# Nanobody mutations against Microbacterium single-stranded DNA-binding protein

The target was single-stranded DNA-binding protein from Microbacterium.

Target sequence: MSDIITVTGNVAGPPEFKITAGGLAVANFRLGSAQRRLDRSTGTWVDDGTNWYNVSAFRGLAEHIAASVTKGEPLVVTGRLRLRAWESGGKKGVSIDIDADTVGHDLRWGTSTYTKQSTAQGAASASETTPAVAQDAWAAPGAEDAATPTLPSETPF

Starting nanobody (VHH), numbered sequentially along the chain: QVQLVESGGGLVQAGGSLRLSCAASGAIFGLRSMTWFRQAPGKEREFVAAVFFYIDFITYLPSVKGRFTISRDNAKNTVYLQMSSLKPEDTAVYYCGGLYSRGYDDDDEKMYWGQGTQVTVSS

Predicted complex (target, then binder):
Amino acid sequence: MSDIITVTGNVAGPPEFKITAGGLAVANFRLGSAQRRLDRSTGTWVDDGTNWYNVSAFRGLAEHIAASVTKGEPLVVTGRLRLRAWESGGKKGVSIDIDADTVGHDLRWGTSTYTKQSTAQGAASASETTPAVAQDAWAAPGAEDAATPTLPSETPF
Amino acid sequence: QVQLVESGGGLVQAGGSLRLSCAASGAIFGLRSMTWFRQAPGKEREFVAAVFFYIDFITYLPSVKGRFTISRDNAKNTVYLQMSSLKPEDTAVYYCGGLYSRGYDDDDEKMYWGQGTQVTVSS
């Protein structure tokens, strides 16, 4: 059973990225969600602190975050909420962790450019428009005896 | 089935340079990335650098950024790690890892490993 949360905020620093020894891509970043409240005495909105979230993402999402997101960018994050109690040096607190399911730029604050991620299957389809790029040997396994030359030459890198 | 073979390790003086190679063979269409890891005695395997083939992205462990450069030769299906300004703390067995998937379907992801190559940096 998981609690689902959607938050918006700004990235505090460049996402940290690693691939574990088990092959799991992981991206981590802190997200600051500035809070506002209505001051009834003045009828104006005032600052009400910042909620800090520790966001973790995995696999393909982690790779795309690491390639796309930099410090200060406005994001929307939806994922599984976890509250983690901690105690250190006589202090106590609660960390707010989100295991992200989806991350996007918050377009209320700017524009973005989308690039569709190609796959080995999708790359083969996309190569129909660029046959001259068949010299891209990494997408073309040259050592496979059963593989035809056409398959490697039609997969852009 | 993907096979990865590392080479280029050895003994080098502090401040020196080495270039590691990782040659990939087999069903390499599904390789989404190649990653260098290292493991010092008594420590866990540590991420060093990665190149992603389909999103044109390269990333480094912060402590090696500026000293190490990952690159690739698509014609040879080989990824390199150029290591410069080597320090004794860079001493480790260096592994090449290839992340395989047919797409971004998490159920099909698999990491292939090379055998490792020893790098020793003397002071």
């Amino acid at each position: 059973m998981s609690d689902i949360i959607t938050v918006t905020g700004n990235v505090a620093g460049p996402p940290e990225f690693k691939i574990t020894a088990g092959g799991l891509a992981v991206a981590n970043f802190r997200l600051g969600s500035a809070q506002r409240r209505l001051d009834r005495s003045t009828g104006t909105w005032v600052d009400d602190g910042t909620n800090w979230y520790n966001v973790s993402a995995f696999r393909g999402l982690a790779e795309h975050i690491a390639a796309s997101v930099t410090k200060g960018e406005p994001l929307v994050v939806t994922g599984r909420l976890r509250l983690r109690a901690w105690e250190s040096g006589g202090k106590k607190g609660v960390s707010i962790d989100i295991d992200a399911d989806t991350v996007g730029h918050d377009l209320r604050w700017g524009t973005s450019t989308y690039t569709k991620q190609s796959t080995a299957q999708g790359a083969a389809s996309a190569s129909e428009t660029t046959p001259a790029v068949a010299q891209d040997a990494w997408a073309a396994p040259g050592a496979e005896d059963a593989a035809t030359p056409t398959l490697p030459s039609e997969t852009p890198f | 089935q993907v096979q990865l073979v590392e080479s280029g390790g050895g003994l080098v003086q502090a401040g020196g340079s080495l270039r590691l190679s990782c040659a990939a063979s087999g069903a390499i269409f599904g390789l989404r990335s190649m990653t260098w890891f290292r493991q010092a005695p008594g420590k866990e395997r540590e991420f060093v650098a990665a190149v992603f083939f389909y999103i044109d992205f390269i990333t480094y462990l912060p402590s090696v950024k500026g000293r190490f450069t990952i690159s690739r030769d698509n014609a040879k299906n080989t990824v390199y790690l150029q290591m410069s300004s080597l320090k004794p703390e860079d001493t480790a067995v260096y592994y090449c890892g290839g992340l395989y998937s047919r797409g971004y379907d998490d159920d099909d992801e698999k990491m292939y490993w090379g055998q490792g190559t020893q790098v020793t940096v003397s002071s």

All structures and effects on binding described here were computed, and none was measured.

## R102S

The first design replaced R102, in the nanobody's CDR3, with serine. The starting design had no reliably modelled position on the target, so the arginine had no identifiable partners.

The two designs scored about level, and the starting sequence remained the current lead. Removing this long, positive side chain left the placement just as uncertain.

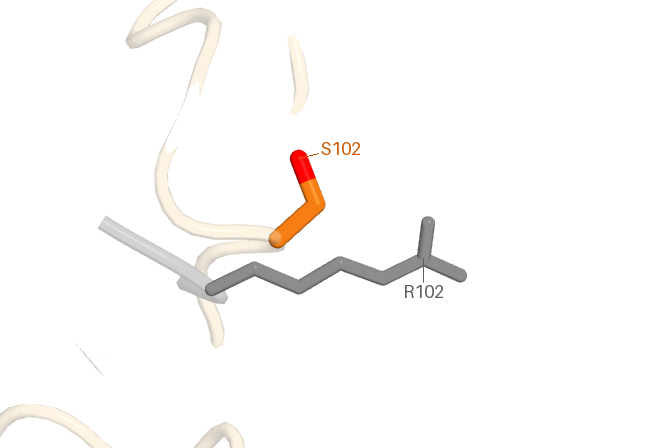
The R102S site, with no target residue near enough to draw; close-ups show the old side chain in gray, the new one in orange and target residues in blue. Throughout, dashed lines are the polar contacts of just the one model drawn; only those that persist from model to model count as bonds in the text.

## T59A

T59 in the nanobody's CDR2, whose contacts were likewise unknown, was shortened to alanine.

This design was a better predicted binder and became the current lead. The nanobody now settled into a defined position, with A59 against F17 on a strand of the target. A small, nonpolar side chain probably suited the aromatic ring better than one carrying a hydroxyl.

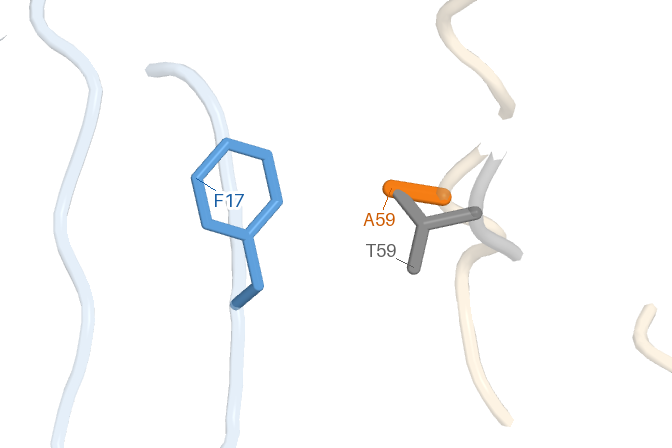
T59A beside target F17.

## A59S

The nanobody's A59, which rested on target F17, was changed to serine.

The modelled interaction got weaker, so alanine was kept. The variant could no longer be placed with confidence. Serine is smaller than the original threonine but shares its hydroxyl, suggesting that polarity next to F17 was the difficulty, more than bulk.

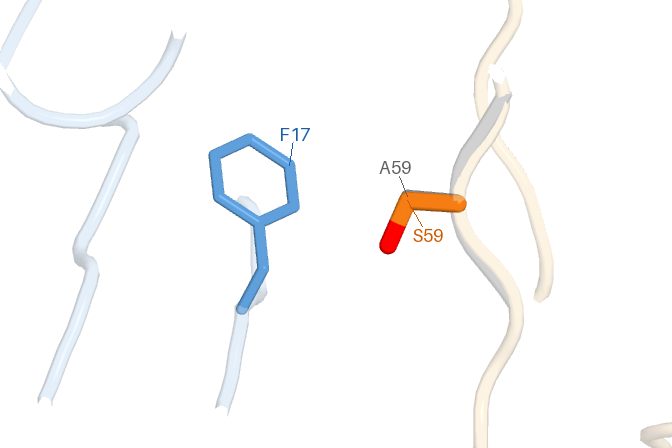
A59S and target F17, with the variant laid onto the earlier design's pose.

## I55R + D105R

Two arginines were introduced into the nanobody. I55 in CDR2 had packed against E63 and H64 on a target helix, while D105 in CDR3 had no consistent partner.

The pair was expected to reduce affinity sharply and was dropped. No dependable binding position remained. An arginine near target E63 might look attractive, but it may not have replaced the compact packing of isoleucine. The charge reversal at nanobody position 105 could also have been responsible.

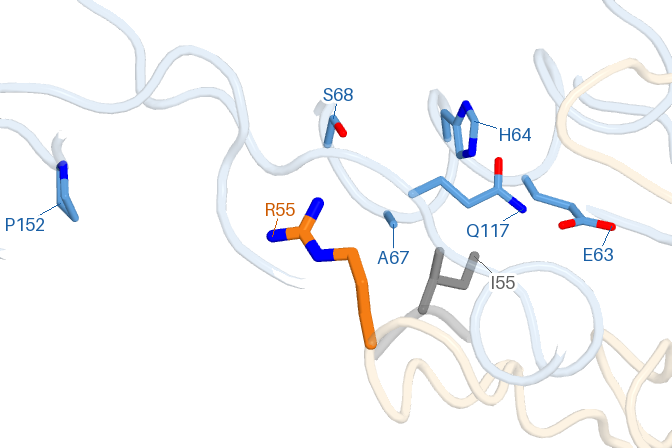
I55R with target E63, H64, A67, S68, Q117 and P152.

## F57Y + D105E

The nanobody's F57, in CDR2, lay against target F17, A66 and A67 and was given a hydroxyl. D105, which lacked a regular contact, was lengthened to glutamate.

This design scored far below the current lead and was set aside. Its placement on the target became uncertain. A hydroxyl may have been poorly accommodated among a phenyl ring and two methyl groups, although the two mutations were not tested separately.

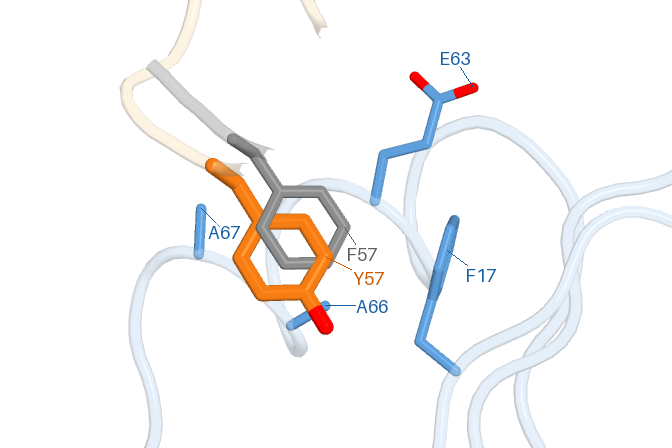
F57Y with target F17, E63, A66 and A67.

## F29I

F29 in the nanobody's CDR1 only grazed target A120. It was exchanged for isoleucine.

Predicted binding was essentially unchanged, and the current lead kept its phenylalanine. I29 brushed target A120 and A137, while the nanobody's R45 lost its contact with target A21. Position 29 seemed too peripheral for a swap between these hydrophobic residues to matter.

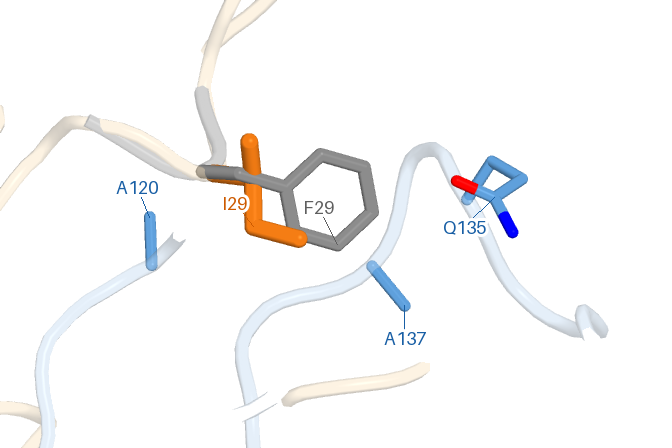
F29I with target A120, Q135 and A137, the old binder laid onto the new pose.

## F52V

The nanobody's F52, in CDR2, touched both F17 and E63 of the target. It was reduced to valine.

The modelled interaction got stronger, and F52V joined T59A in the current lead. V52 kept both partners, but the nanobody shifted. Its Y54 left target A120, formed hydrogen bonds to E63 and H64, and packed against H64. The nanobody's R45 lost contact with target A21. The smaller side chain probably let CDR2 seat differently against the helix, so the benefit may have come through a neighbor.

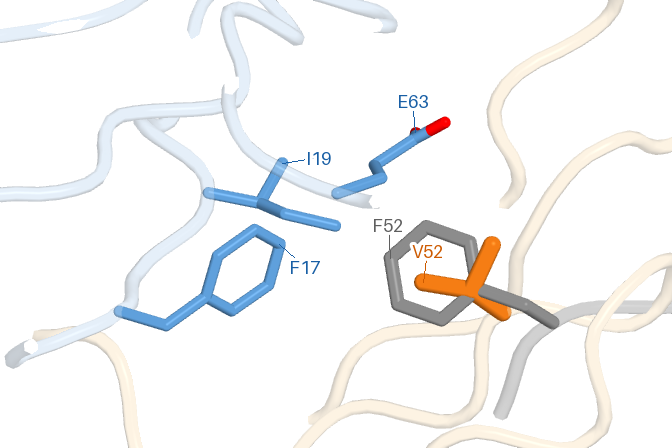
F52V with target F17, I19 and E63.

## F29S + A59T

The nanobody's F29, now just within reach of target G122, became serine. A59, on target F17, was returned to threonine.

The result was a much poorer predicted binder, and neither mutation was retained. The nanobody moved, S29 found no lasting partner, and T59 still lay against target F17. The earlier preference for alanine made threonine the likelier cause, though a polar residue at position 29 may have contributed.

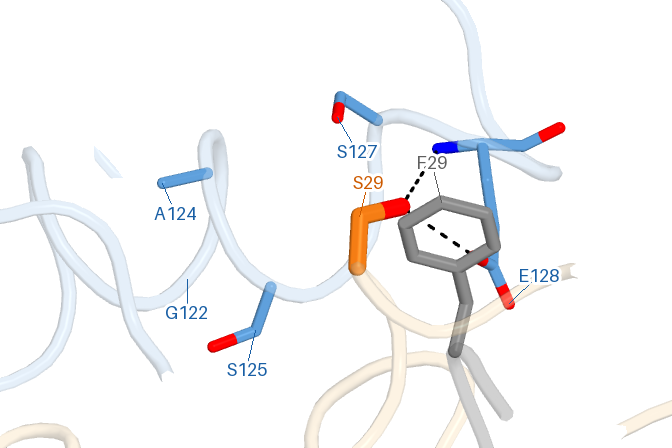
F29S with target G122, A124, S125, S127 and E128.

## F29M + I55D + F57I

Three nanobody residues changed together. F29 had skimmed target G122, I55 had packed on E63 and Q117, and F57 had covered F17, A66 and A67.

The design fell far below the current lead in score and was discarded. It had no reliable position on the target. Aspartate at 55 put a negative charge where the isoleucine had touched target E63, making repulsion plausible. Isoleucine at 57 may also have fitted poorly, and the individual effects could not be separated.

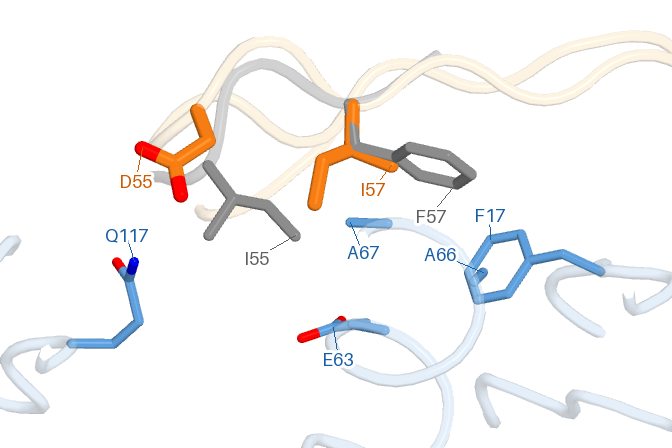
F57I and I55D with target F17, E63, A66, A67 and Q117, the variant laid onto the earlier design's pose.

## Y104F + E109V

Both mutations were in the nanobody's CDR3. Y104 had no persistent target contact, whereas E109 formed a salt bridge with target R59.

Together they were expected to enhance affinity, and both entered the current lead. In the shifted complex, F104 packed against target G60, H64, Q117 and S118, and its backbone hydrogen-bonded to that of G60. V109 lightly touched target G22 and G23, and the nanobody's Y54 gained packing on E63.

Losing the hydroxyl may have let the ring at 104 tuck in beside the helix, although the gain could be assigned only to the pair. The salt bridge from E109 was dispensable in this combination.

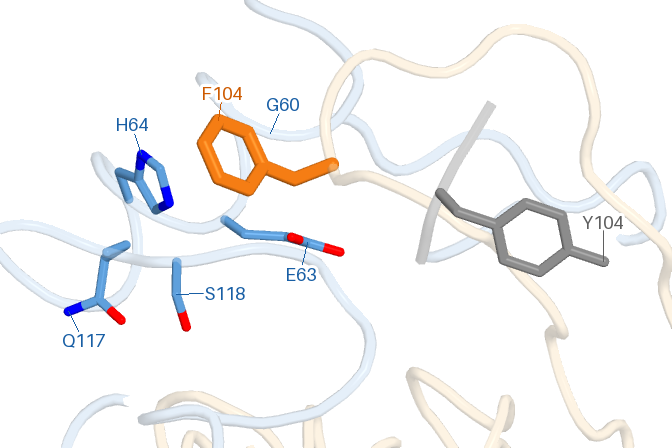
Y104F with target G60, E63, H64, Q117 and S118, the old binder laid onto the new pose.

## F57L + L99R + R102S

The nanobody's F57 had been lying on target F17, A66 and A67. In CDR3, L99 packed on target G23, and R102 made glancing contact with T119 and Q121.

The triple mutant scored above the current lead and replaced it. L57 kept the old partners and added target E63. R99 packed on target I19 and G23 and formed a salt bridge with E63, while S102 just reached T119. The nanobody's V109 and M111 also gained packing on target G23.

Arginine plausibly helped by laying its hydrocarbon stem on the strands and delivering a positive charge to the helix. Leucine preserved a nonpolar contact, and no single mutation could be given the credit.

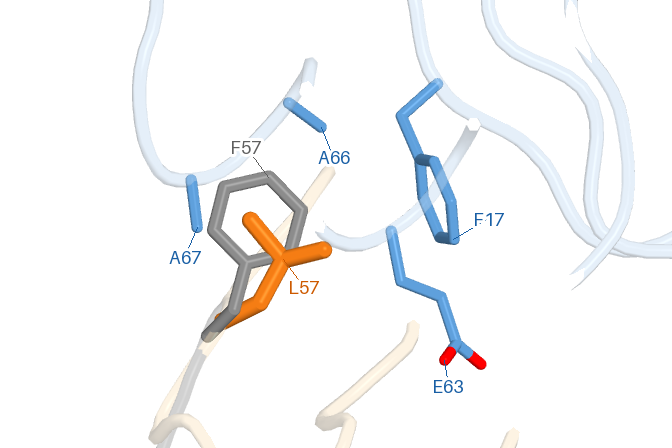
F57L with target F17, E63, A66 and A67.

## Y54I

The nanobody's Y54, in CDR2, hydrogen-bonded to target E63 and H64 and packed against both, as well as Q117 and Q121. It was replaced by isoleucine.

The modelled interaction became much weaker, and tyrosine stayed. I54 touched only target Q121. The nanobody's F104 lost its backbone bond to G60 and its packing on H64 and S118, although M111 gained contact with target G22. Isoleucine lacked both the reach and the polar tip of tyrosine, and their loss apparently loosened CDR3 too.

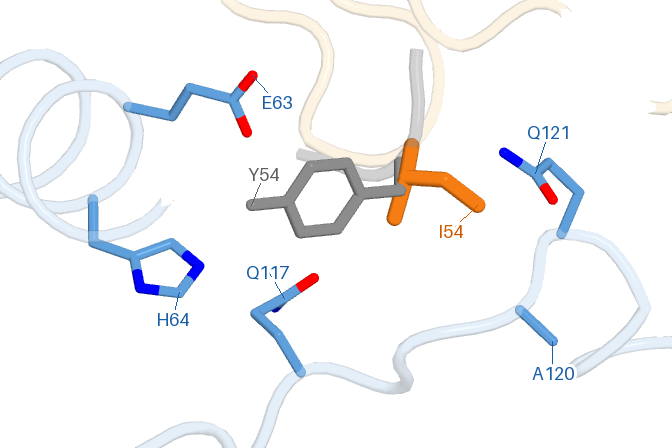
Y54I with target E63, H64, Q117, A120 and Q121.

## Y54F

This mutation kept the ring of the nanobody's Y54 and removed only the hydroxyl, from a residue that had hydrogen-bonded to target E63 and H64.

Even this small change was expected to reduce affinity greatly, and it was rejected. The nanobody shifted, leaving F54 in faint contact with target Q121 and W138. Its F53 and N77 picked up contacts with W138, but F104 lost the G60 backbone bond and its packing on Q117 and S118. An aromatic ring alone seemed insufficient to hold CDR2 on the helix.

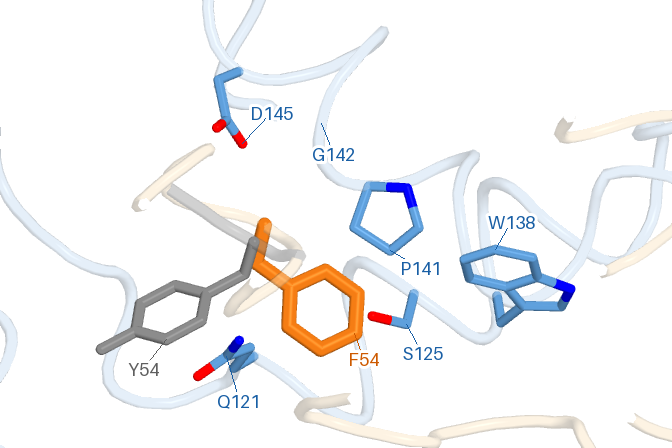
Y54F with target Q121, S125, W138, P141, G142 and D145, the old binder laid onto the new pose.

## R32L

R32 in the nanobody's CDR1 formed a salt bridge with target E63. It was changed to leucine.

The design was a poorer predicted binder, so the current lead retained arginine. The nanobody moved and L32 packed on target A120. Its F104 again lost the G60 backbone bond, along with packing on H64 and Q117. The charge pair probably helped orient the nanobody in a way that a nonpolar contact could not.

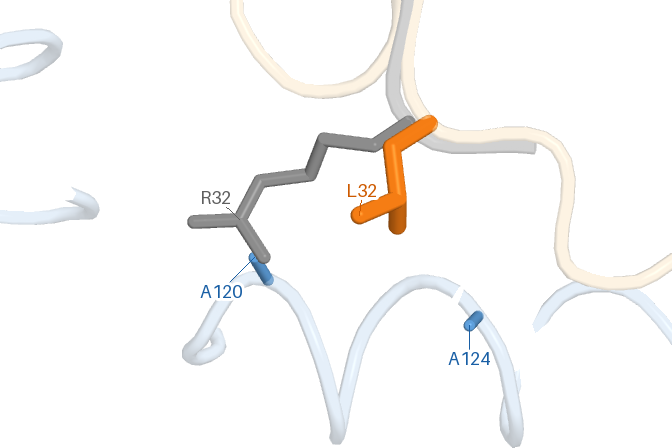
R32L with target A120 and A124, the old binder laid onto the new pose.

## Y54R + L57I

The nanobody's Y54, hydrogen-bonded to target E63 and H64, became arginine. L57, which packed on target F17, E63, A66 and A67, became isoleucine.

This design scored far below the current lead and was not adopted. R54 made a salt bridge with target E63 and hydrogen bonds to H64 and Q117, and I57 kept all of leucine's partners. However, the nanobody shifted. Its R32 lost the salt bridge to E63, and F104 lost the G60 backbone bond and H64 packing, while M111 gained contact with target G22.

R54 may have competed with R32 for the same glutamate while failing to replace tyrosine's ring packing. An effect of isoleucine's branching could not be excluded.

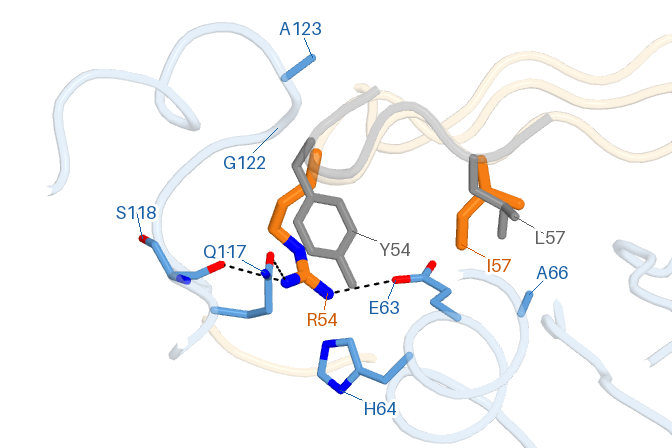
Y54R and L57I with target E63, H64, A66, Q117, S118, G122 and A123.

## Final design

The best design carried F52V + F57L + T59A + L99R + R102S + Y104F + E109V. It was a far better predicted binder than the start and had a confidently modelled interface.

Final sequence: QVQLVESGGGLVQAGGSLRLSCAASGAIFGLRSMTWFRQAPGKEREFVAAVVFYIDLIAYLPSVKGRFTISRDNAKNTVYLQMSSLKPEDTAVYYCGGRYSSGFDDDDVKMYWGQGTQVTVSS

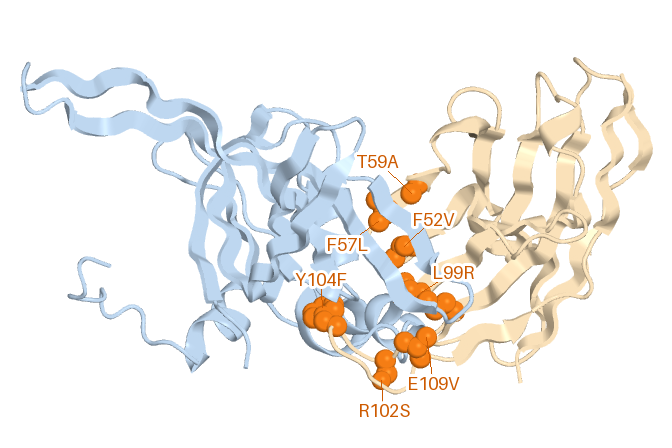
The whole final complex, with the target in pale blue, the nanobody in pale orange and side chains that differ from the start as orange spheres.

## What the predictions favor

The modelled interface centered on the target helix bearing E63 and H64. The predictions favored tyrosine at nanobody position 54, supplying both a ring and hydrogen bonds, and arginine at 32 to pair with E63. R99 added another salt bridge to E63, and F104 lay against target G60, H64 and the Q117 to T119 loop, though both arrived alongside other mutations.

Around target F17 and the adjoining helix face, nonpolar nanobody side chains of modest size were favored: valine at 52, isoleucine at 55, leucine at 57 and alanine at 59. The nanobody's F37, F47, V109, M111 and W113 covered target K18 to G23, and its D107 paired with target R59. These supporting contacts were not tested individually.

The predictions argued against a hydroxyl at nanobody position 59, replacing Y54 and removing the charge at 32. Charged residues at 55 and tyrosine or isoleucine at 57 also looked unfavorable, but were seen only in combinations. New contacts were no help when they came at the cost of the arrangement of R32, Y54 and F104 on the target helix.